# Mutating a nanobody against an Hpt domain-containing protein

The target was an Hpt domain-containing protein from a Pseudomonadota bacterium: MIFNETTHTQARIDFQRFDRMVPLDHEHLRVLKGLEKPGDLVSFLSDLIQTFTRESPLSVRALHDALQAHNSSAAKYAAHQLKGLASNMGAIKLAELSEAIEIEIEDGRLPDPLNTKTVLERYRSEAIDLLVRDWKA

The starting binder was a 117-residue nanobody: QVQLQESGGGLVQPGGSLRLSCAASGSISSEFLVGWYRQAPGKQRELVAAIFENGFPYYADSVKGRFTISRDNAKNTVYLQMNSLKPEDTAVYYCTALDFREKELYWGQGTQVTVSS

The predicted pose of the binder on its target:
């Protein structure tokens, strides 16, 4: 009798570890803001924030759909995309969680679709709220 | 000191394509962002596309789906593939590079792109 047939694919991510992280890397954002010049009609950083706001939910949805379909390749790709978007904006909590998810998928463990979506959406919304409030012109 | 040289500009009809290149010489840190700005006569400069050292790109809404930024690390070169060109894309295109470690911003001399019948 094989006792382990049904349990070996579930990821175990410690979300409490990530909950304690700061949402944004302020030094990264300060450097990005330094690209702005007087007279620019639309600030570079504001344009990047707008792009992140529009693109990041698409990656979260793609990840959720891939996890529901048990499509490891698509799930890894979506987690990787979300990590990249978040890292470039200094959204370090979201980026670190996305990396942890990518690693678990690479190791053959798929996280729960609903729990993963819920936490990613919370961290994404937190990052966007702070980016818009404190960094968007 | 980093020097940036753009190439690939020219005259093209609406709907056509061009590929811009930005070749870098000199010392560039491993932590950099390369961007393409454009400026039409009498208009303010705008960011068109950028690519981070991790290879992830950003695009302005006006070019998303039509332009693709990419990089070739072996040649120390960044490309901007511009498809489905419109008269509104007419501008001087400038390559820029931001070194996050040195906090220095470099600019190329620009290359003219003209889209007209």
């Amino acid at each position: 009798m094989i006792f382990n047939e049904t349990t070996h694919t579930q990821a175990r991510i410690d979300f409490q570890r990530f909950d304690r992280m700061v949402p944004l890397d302020h030094e990264h954002l300060r450097v990005l803001k330094g690209l702005e010049k007087p007279g620019d009609l639309v600030s570079f950083l504001s344009d990047l924030i707008q792009t992140f706001t529009r693109e990041s939910p698409l990656s979260v949805r793609a990840l959720h759909d891939a996890l529901q379909a048990h499509n490891s390749s698509a799930a890894k790709y979506a987690a990787h995309q979300l990590k990249g978007l978040a890292s470039n904006m200094g959204a370090i909590k979201l980026a670190e969680l996305s990396e942890a998810i990518e690693i678990e998928i690479e190791d053959g463990r798929l996280p729960d679709p609903l729990n993963t979506k819920t936490v990613l959406e919370r961290y994404r919304s937190e990052a966007i709220d702070l980016l818009v409030r404190d960094w968007k012109a | 000191q980093v020097q940036l040289q753009e190439s690939g500009g020219g005259l093209v009809q609406p709907g056509g394509s061009l590929r811009l290149s930005c070749a870098a010489s000199g010392s560039i840190s491993s932590e950099f962002l390369v961007g393409w700005y454009r400026q039409a006569p009498g208009k303010q400069r705008e960011l068109v596309a950028a690519i981070f050292e991790n290879g992830f790109p950003y695009y302005a809404d006006s070019v998303k789906g039509r332009f693709t930024i990419s990089r070739d690390n072996a040649k120390n070169t960044v490309y901007l593939q511009m498809n489905s060109l419109k008269p509104e894309d007419t501008a001087v295109y400038y390559c820029t590079a931001l070194d996050f470690r040195e906090k220095e911003l470099y600019w190329g001399q620009g290359t003219q792109v003209t889209v007209s019948s």

The site was largely helical, with the target's hydrophobic Val31, Leu32, Leu35, Phe44 and Leu48 lying among polar residues such as Glu27, Asp47 and Asn88. Numbering here is sequential along each chain and follows no antibody scheme. All structures and binding effects were computed, not measured in a laboratory. Each step mutated the incumbent, meaning the best design so far.

1. Glu53Gly, Phe56Leu, Pro57Ala and Tyr58Trp, all in CDR2, were expected to improve binding greatly. The pose shifted, and binder residue 56 moved from the target's His80, Gln81 and Gly84 to Thr51. Tyr58 had rested against target Leu48 and Thr51, whereas Trp58 lay against Phe44 and Asp47 and hydrogen-bonded to the latter. An indole offers both a broad face and a hydrogen-bond donor, which may suit that pair. Positions 53 and 57 made no lasting contact before or after, but could have reshaped the loop. All four mutations were carried forward, their separate effects unknown.

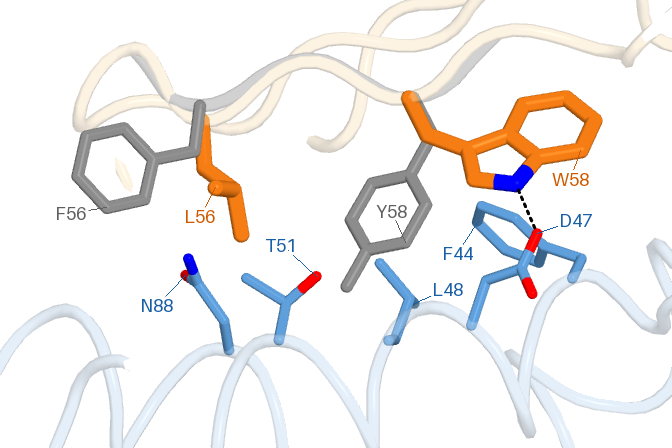
Tyr58Trp and Phe56Leu near target Phe44, Asp47 and Thr51, with the old binder overlaid on the new pose (old side chains gray, new ones orange, target residues blue). The close-ups each come from a single predicted structure, whose polar contacts are dashed; a bond that most other predictions lack is treated as absent in the text.

2. With Trp58Tyr, Leu98Ile, Phe100Lys and Leu105Gln, the binder was predicted to grip the target far worse. No reliable pose emerged. In the incumbent, Leu98 and Phe100 together covered the target's His28, Val31, Leu32 and Leu35, while Leu105 grazed Leu35. Putting a charge on this mostly oily patch may have hurt, as may losing the indole at 58.

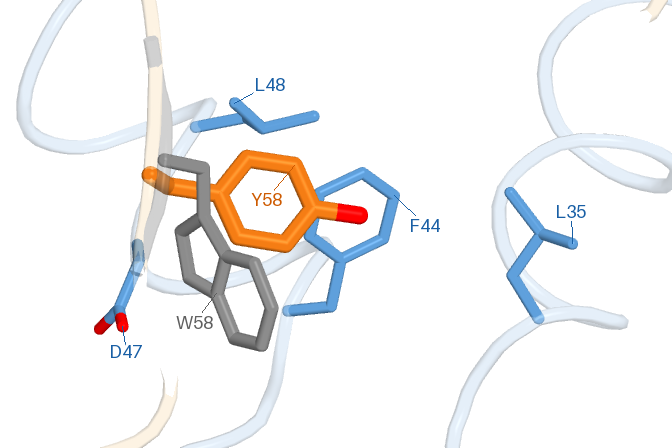
Trp58Tyr overlaid on the earlier pose, near target Phe44 and Asp47.

3. Phe32Met, Phe100Leu and Leu105Glu were introduced, and computed binding was about unchanged, so the incumbent stayed. The smaller Leu100 kept target Val31 but lost His28 and Leu32. Binder residue 32 still had no stable contact, and Glu105 only brushed target Leu35, as leucine had. Such marginal roles may explain the tolerance at those two positions.

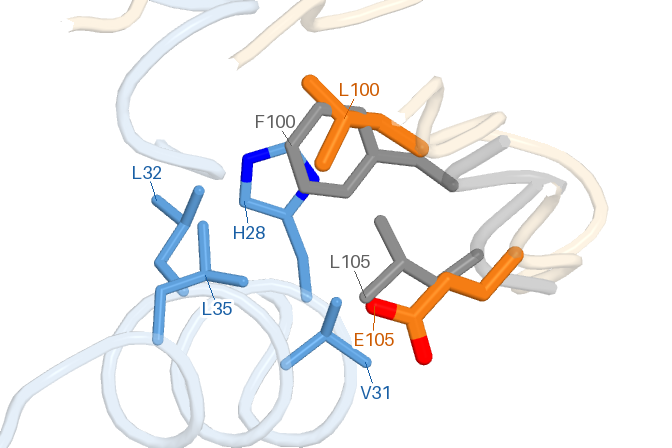
Phe100Leu and Leu105Glu beside target His28, Val31, Leu32 and Leu35.

4. Against Leu33Tyr, Leu56Phe and Leu98Ile, the incumbent remained by far the better predicted binder. In a shifted pose, residue 33 added target Leu48 to its Phe44 contact, and residue 56 added Glu55 to Thr51. However, residue 98 left Val31 and Leu35 for Phe44, and the binder's Lys103 lost target Glu27. The larger rings may have drawn CDR3 out of place, a reminder that new contacts can come at the expense of existing ones.

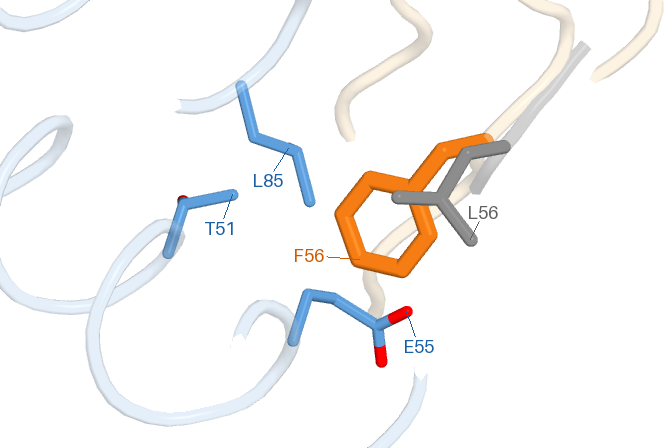
Leu56Phe near target Thr51 and Glu55, with the old binder overlaid on the new pose.

5. After Leu33Ile, Ala50Pro, Asn54Ser and Leu56Thr, the binder showed a large loss in modelled affinity. Its placement was uncertain. Previously, Leu33 had met target Phe44, Ala50 had just reached it, Leu56 had touched Thr51, and Asn54 had hydrogen-bonded to Asn88. Serine might have been too short for that bond, and proline might have strained the backbone.

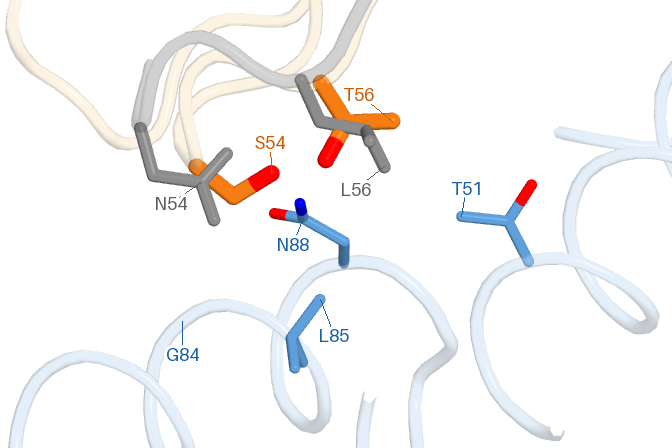
Leu56Thr and Asn54Ser overlaid on the earlier pose, near target Thr51 and Asn88.

6. Ala50Tyr, Phe52Gln and Phe100Leu in the binding loops strongly disfavored predicted binding, leaving no dependable pose. Since Phe100Leu had been tolerated in step 3, suspicion fell on the others. Tyrosine could have crowded target Phe44, while glutamine removed a ring that had sat against target Leu48 and Asn88.

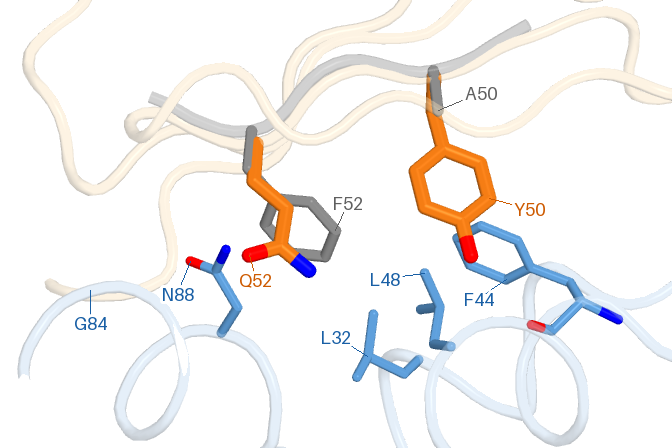
Phe52Gln and Ala50Tyr overlaid on the earlier pose, near target Phe44, Leu48 and Asn88.

7. Phe52Asp was expected to weaken binding severely. This mutation alone left the binder without a convincing pose, isolating the importance of position 52. Aspartate is short and costly to remove from water, so it probably could not replace a phenyl ring against target Leu48.

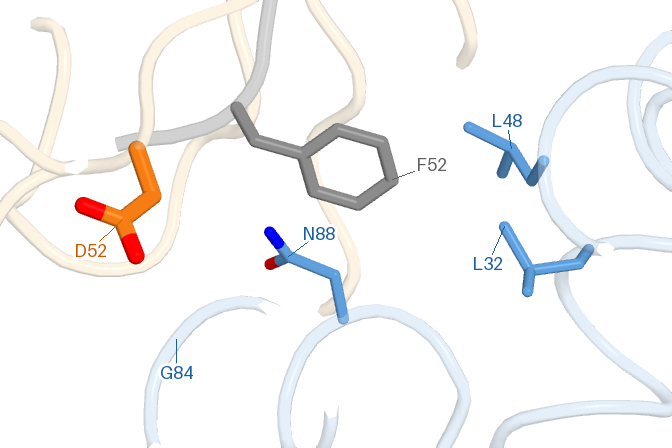
Phe52Asp with target Leu32, Leu48, Gly84 and Asn88.

8. With Leu33Ile, Phe52Asn and Leu98Ser, the modelled grip was much poorer and the pose unresolved. The original side chains had touched target Phe44, Leu48 and Asn88, and Val31 and Leu35, respectively. Small polar residues at 52 and 98 plausibly gave up hydrophobic packing in two loops at once.

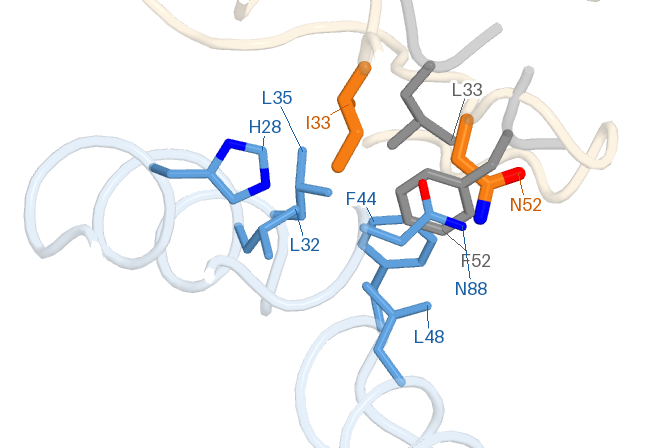
Leu33Ile and Phe52Asn with target Phe44, Leu48 and Asn88.

9. Leu33Arg, Phe100Ile, Lys103Ile and Leu105Ala were made together, and predicted binding declined steeply. Without a trustworthy pose, the cause stayed open. Arginine brought charge to a position facing target Phe44, while the other mutations altered the CDR3 surface that had met Glu27, His28, Val31 and Leu32 and skimmed Leu35.

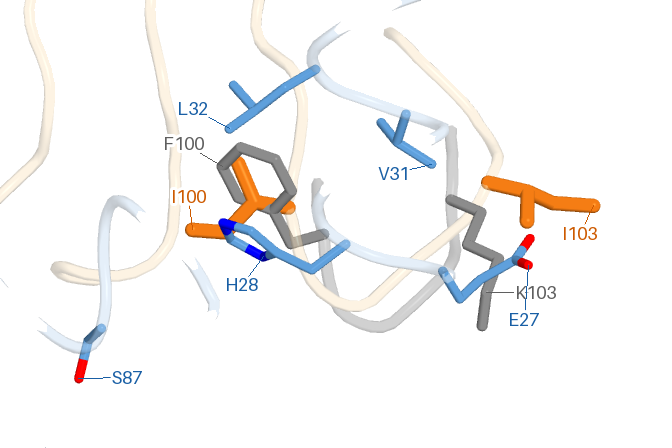
Phe100Ile and Lys103Ile overlaid on the earlier pose, near target Glu27, His28 and Val31.

10. Once Ala50Thr was made, the incumbent was outperformed in predicted binding. Alanine had scarcely reached target Phe44, whereas threonine settled against it. The modest extra bulk probably filled a small gap. This variant became the incumbent.

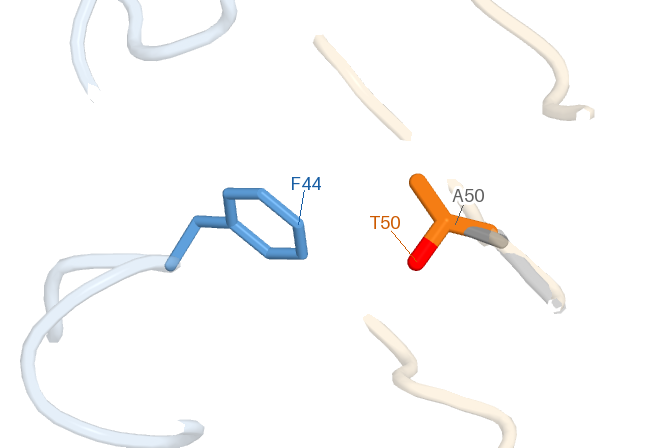
Ala50Thr beside target Phe44.

11. After Thr50Ala, Phe100Leu and Lys103Tyr, the binder showed a gain in computed affinity. Tyr103 kept lysine's contacts with target Glu27 and Val31 and added His28, while residue 100 retained only His28. The pose shifted, and even the restored Ala50 now sat against Phe44. The binder's Gln44 gained target Lys37, and its Asp61 came near the similarly charged Asp47. Tyrosine's flat ring may have covered the helix better than lysine, though its effect was not isolated. All three mutations were carried forward.

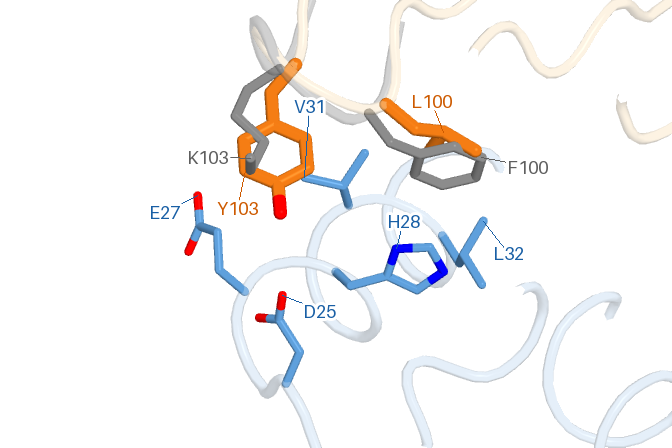
Lys103Tyr and Phe100Leu beside target Glu27, His28 and Val31.

12. Asn54Ser, Trp58Tyr and Tyr103Asn were predicted to disfavor binding heavily, and the complex could not be modelled reliably. The mutations put at risk the hydrogen bonds to target Asn88 and Asp47, and removed the ring lying over Glu27, His28 and Val31. Any of these could have mattered.

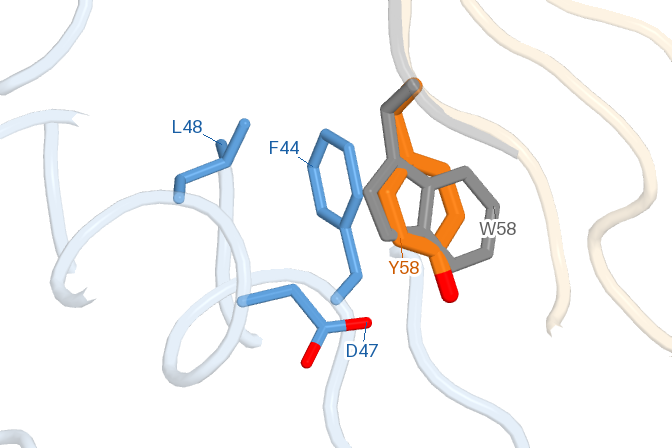
Trp58Tyr overlaid on the earlier pose, near target Phe44, Asp47 and Leu48.

13. Phe52Tyr, Leu98Lys and Leu100Phe were expected to weaken binding sharply. No clear pose was found. Phenylalanine at 100 had served earlier incumbents, so likelier causes were lysine's charge facing target Val31 and Leu35, or the added hydroxyl where Phe52 had nestled among Leu32, Leu48 and Asn88.

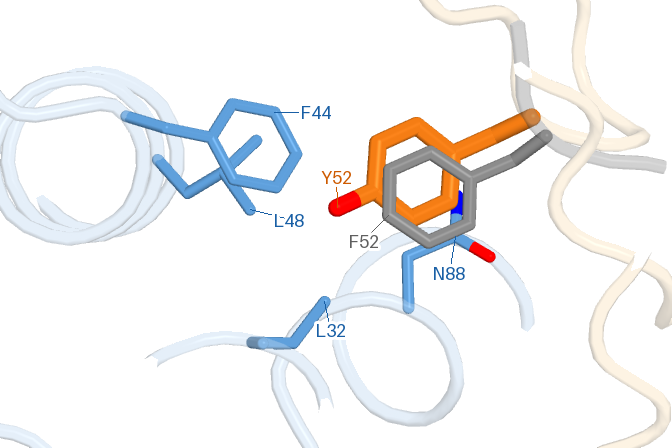
Phe52Tyr with target Leu32, Phe44, Leu48 and Asn88.

14. With Asn54Pro, Trp58Ser, Leu98Tyr and Leu105Lys, the predicted grip was far weaker. The binder adopted a different pose, and residue 54 lost its bond to target Asn88. Residue 58 left Phe44 and Asp47 for Val31, Gly34 and Leu35, hydrogen-bonding to the Val31 backbone. Residues 98 and 105 moved from the Leu35 area toward Asn88, which Lys105 only brushed. The new contacts apparently could not replace the old.

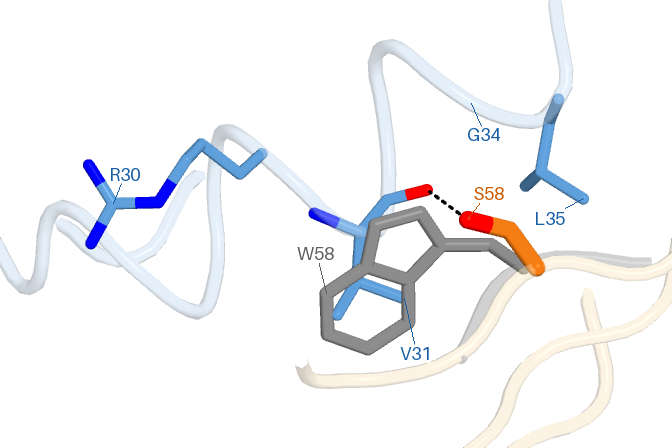
Trp58Ser near target Val31, Gly34 and Leu35, with the old binder overlaid on the new pose.

15. Phe32Met was tried alone, and predicted binding was essentially unchanged. Neither side chain made steady contact with the target, which probably explains the indifference. The incumbent stayed.

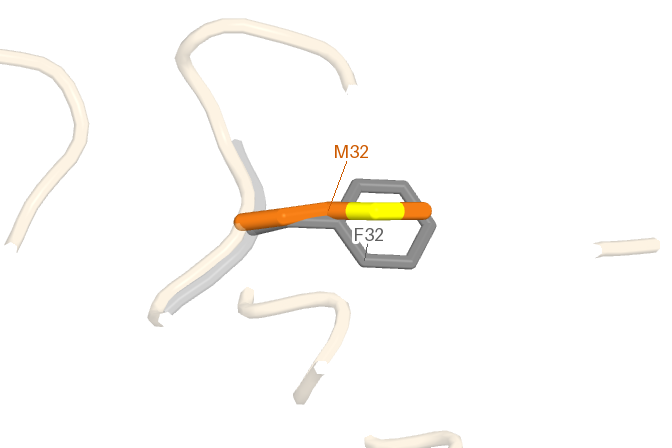
Phe32Met, with no target residue close enough to be drawn.

The best design came from step 11: QVQLQESGGGLVQPGGSLRLSCAASGSISSEFLVGWYRQAPGKQRELVAAIFGNGLAWYADSVKGRFTISRDNAKNTVYLQMNSLKPEDTAVYYCTALDLREYELYWGQGTQVTVSS

It carried Glu53Gly, Phe56Leu, Pro57Ala, Tyr58Trp, Phe100Leu and Lys103Tyr. Its interface was confidently modelled, and its predicted binding was far better than the starting binder's.

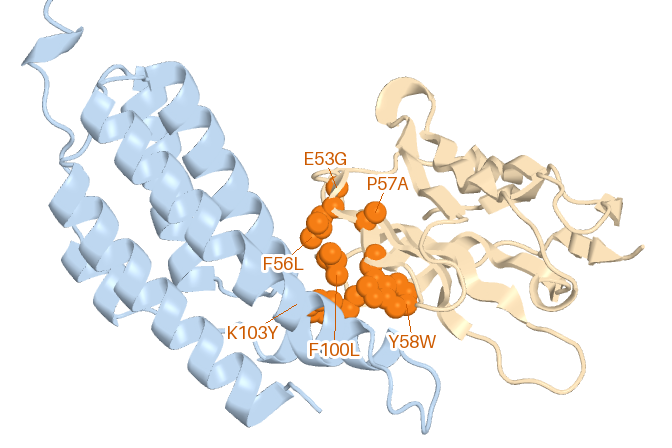
The final complex, with the target pale blue, the binder pale orange and side chains differing from the start as orange spheres.

Overall, the predictions favored hydrophobic coverage of the target's helices, supported by hydrogen bonds. The binder's Leu33, Leu47, Trp58 and a small residue at 50, alanine or threonine, surrounded target Phe44. Binder Phe52 met Leu32, Leu48 and Asn88. In CDR3, Leu98, leucine or phenylalanine at 100, Tyr103 and Leu105 covered the helix face from Glu27 to Leu35. Hydrogen bonds joined binder Trp58 to Asp47, Asn54 to Asn88, and Tyr37 to the Leu35 backbone.

The clearest thing to avoid was aspartate at 52. On evidence from combined mutations only, the predictions also disfavored other polar groups there, replacing Leu33, Asn54, Trp58 or Leu98, and placing proline or a bulky ring at 50.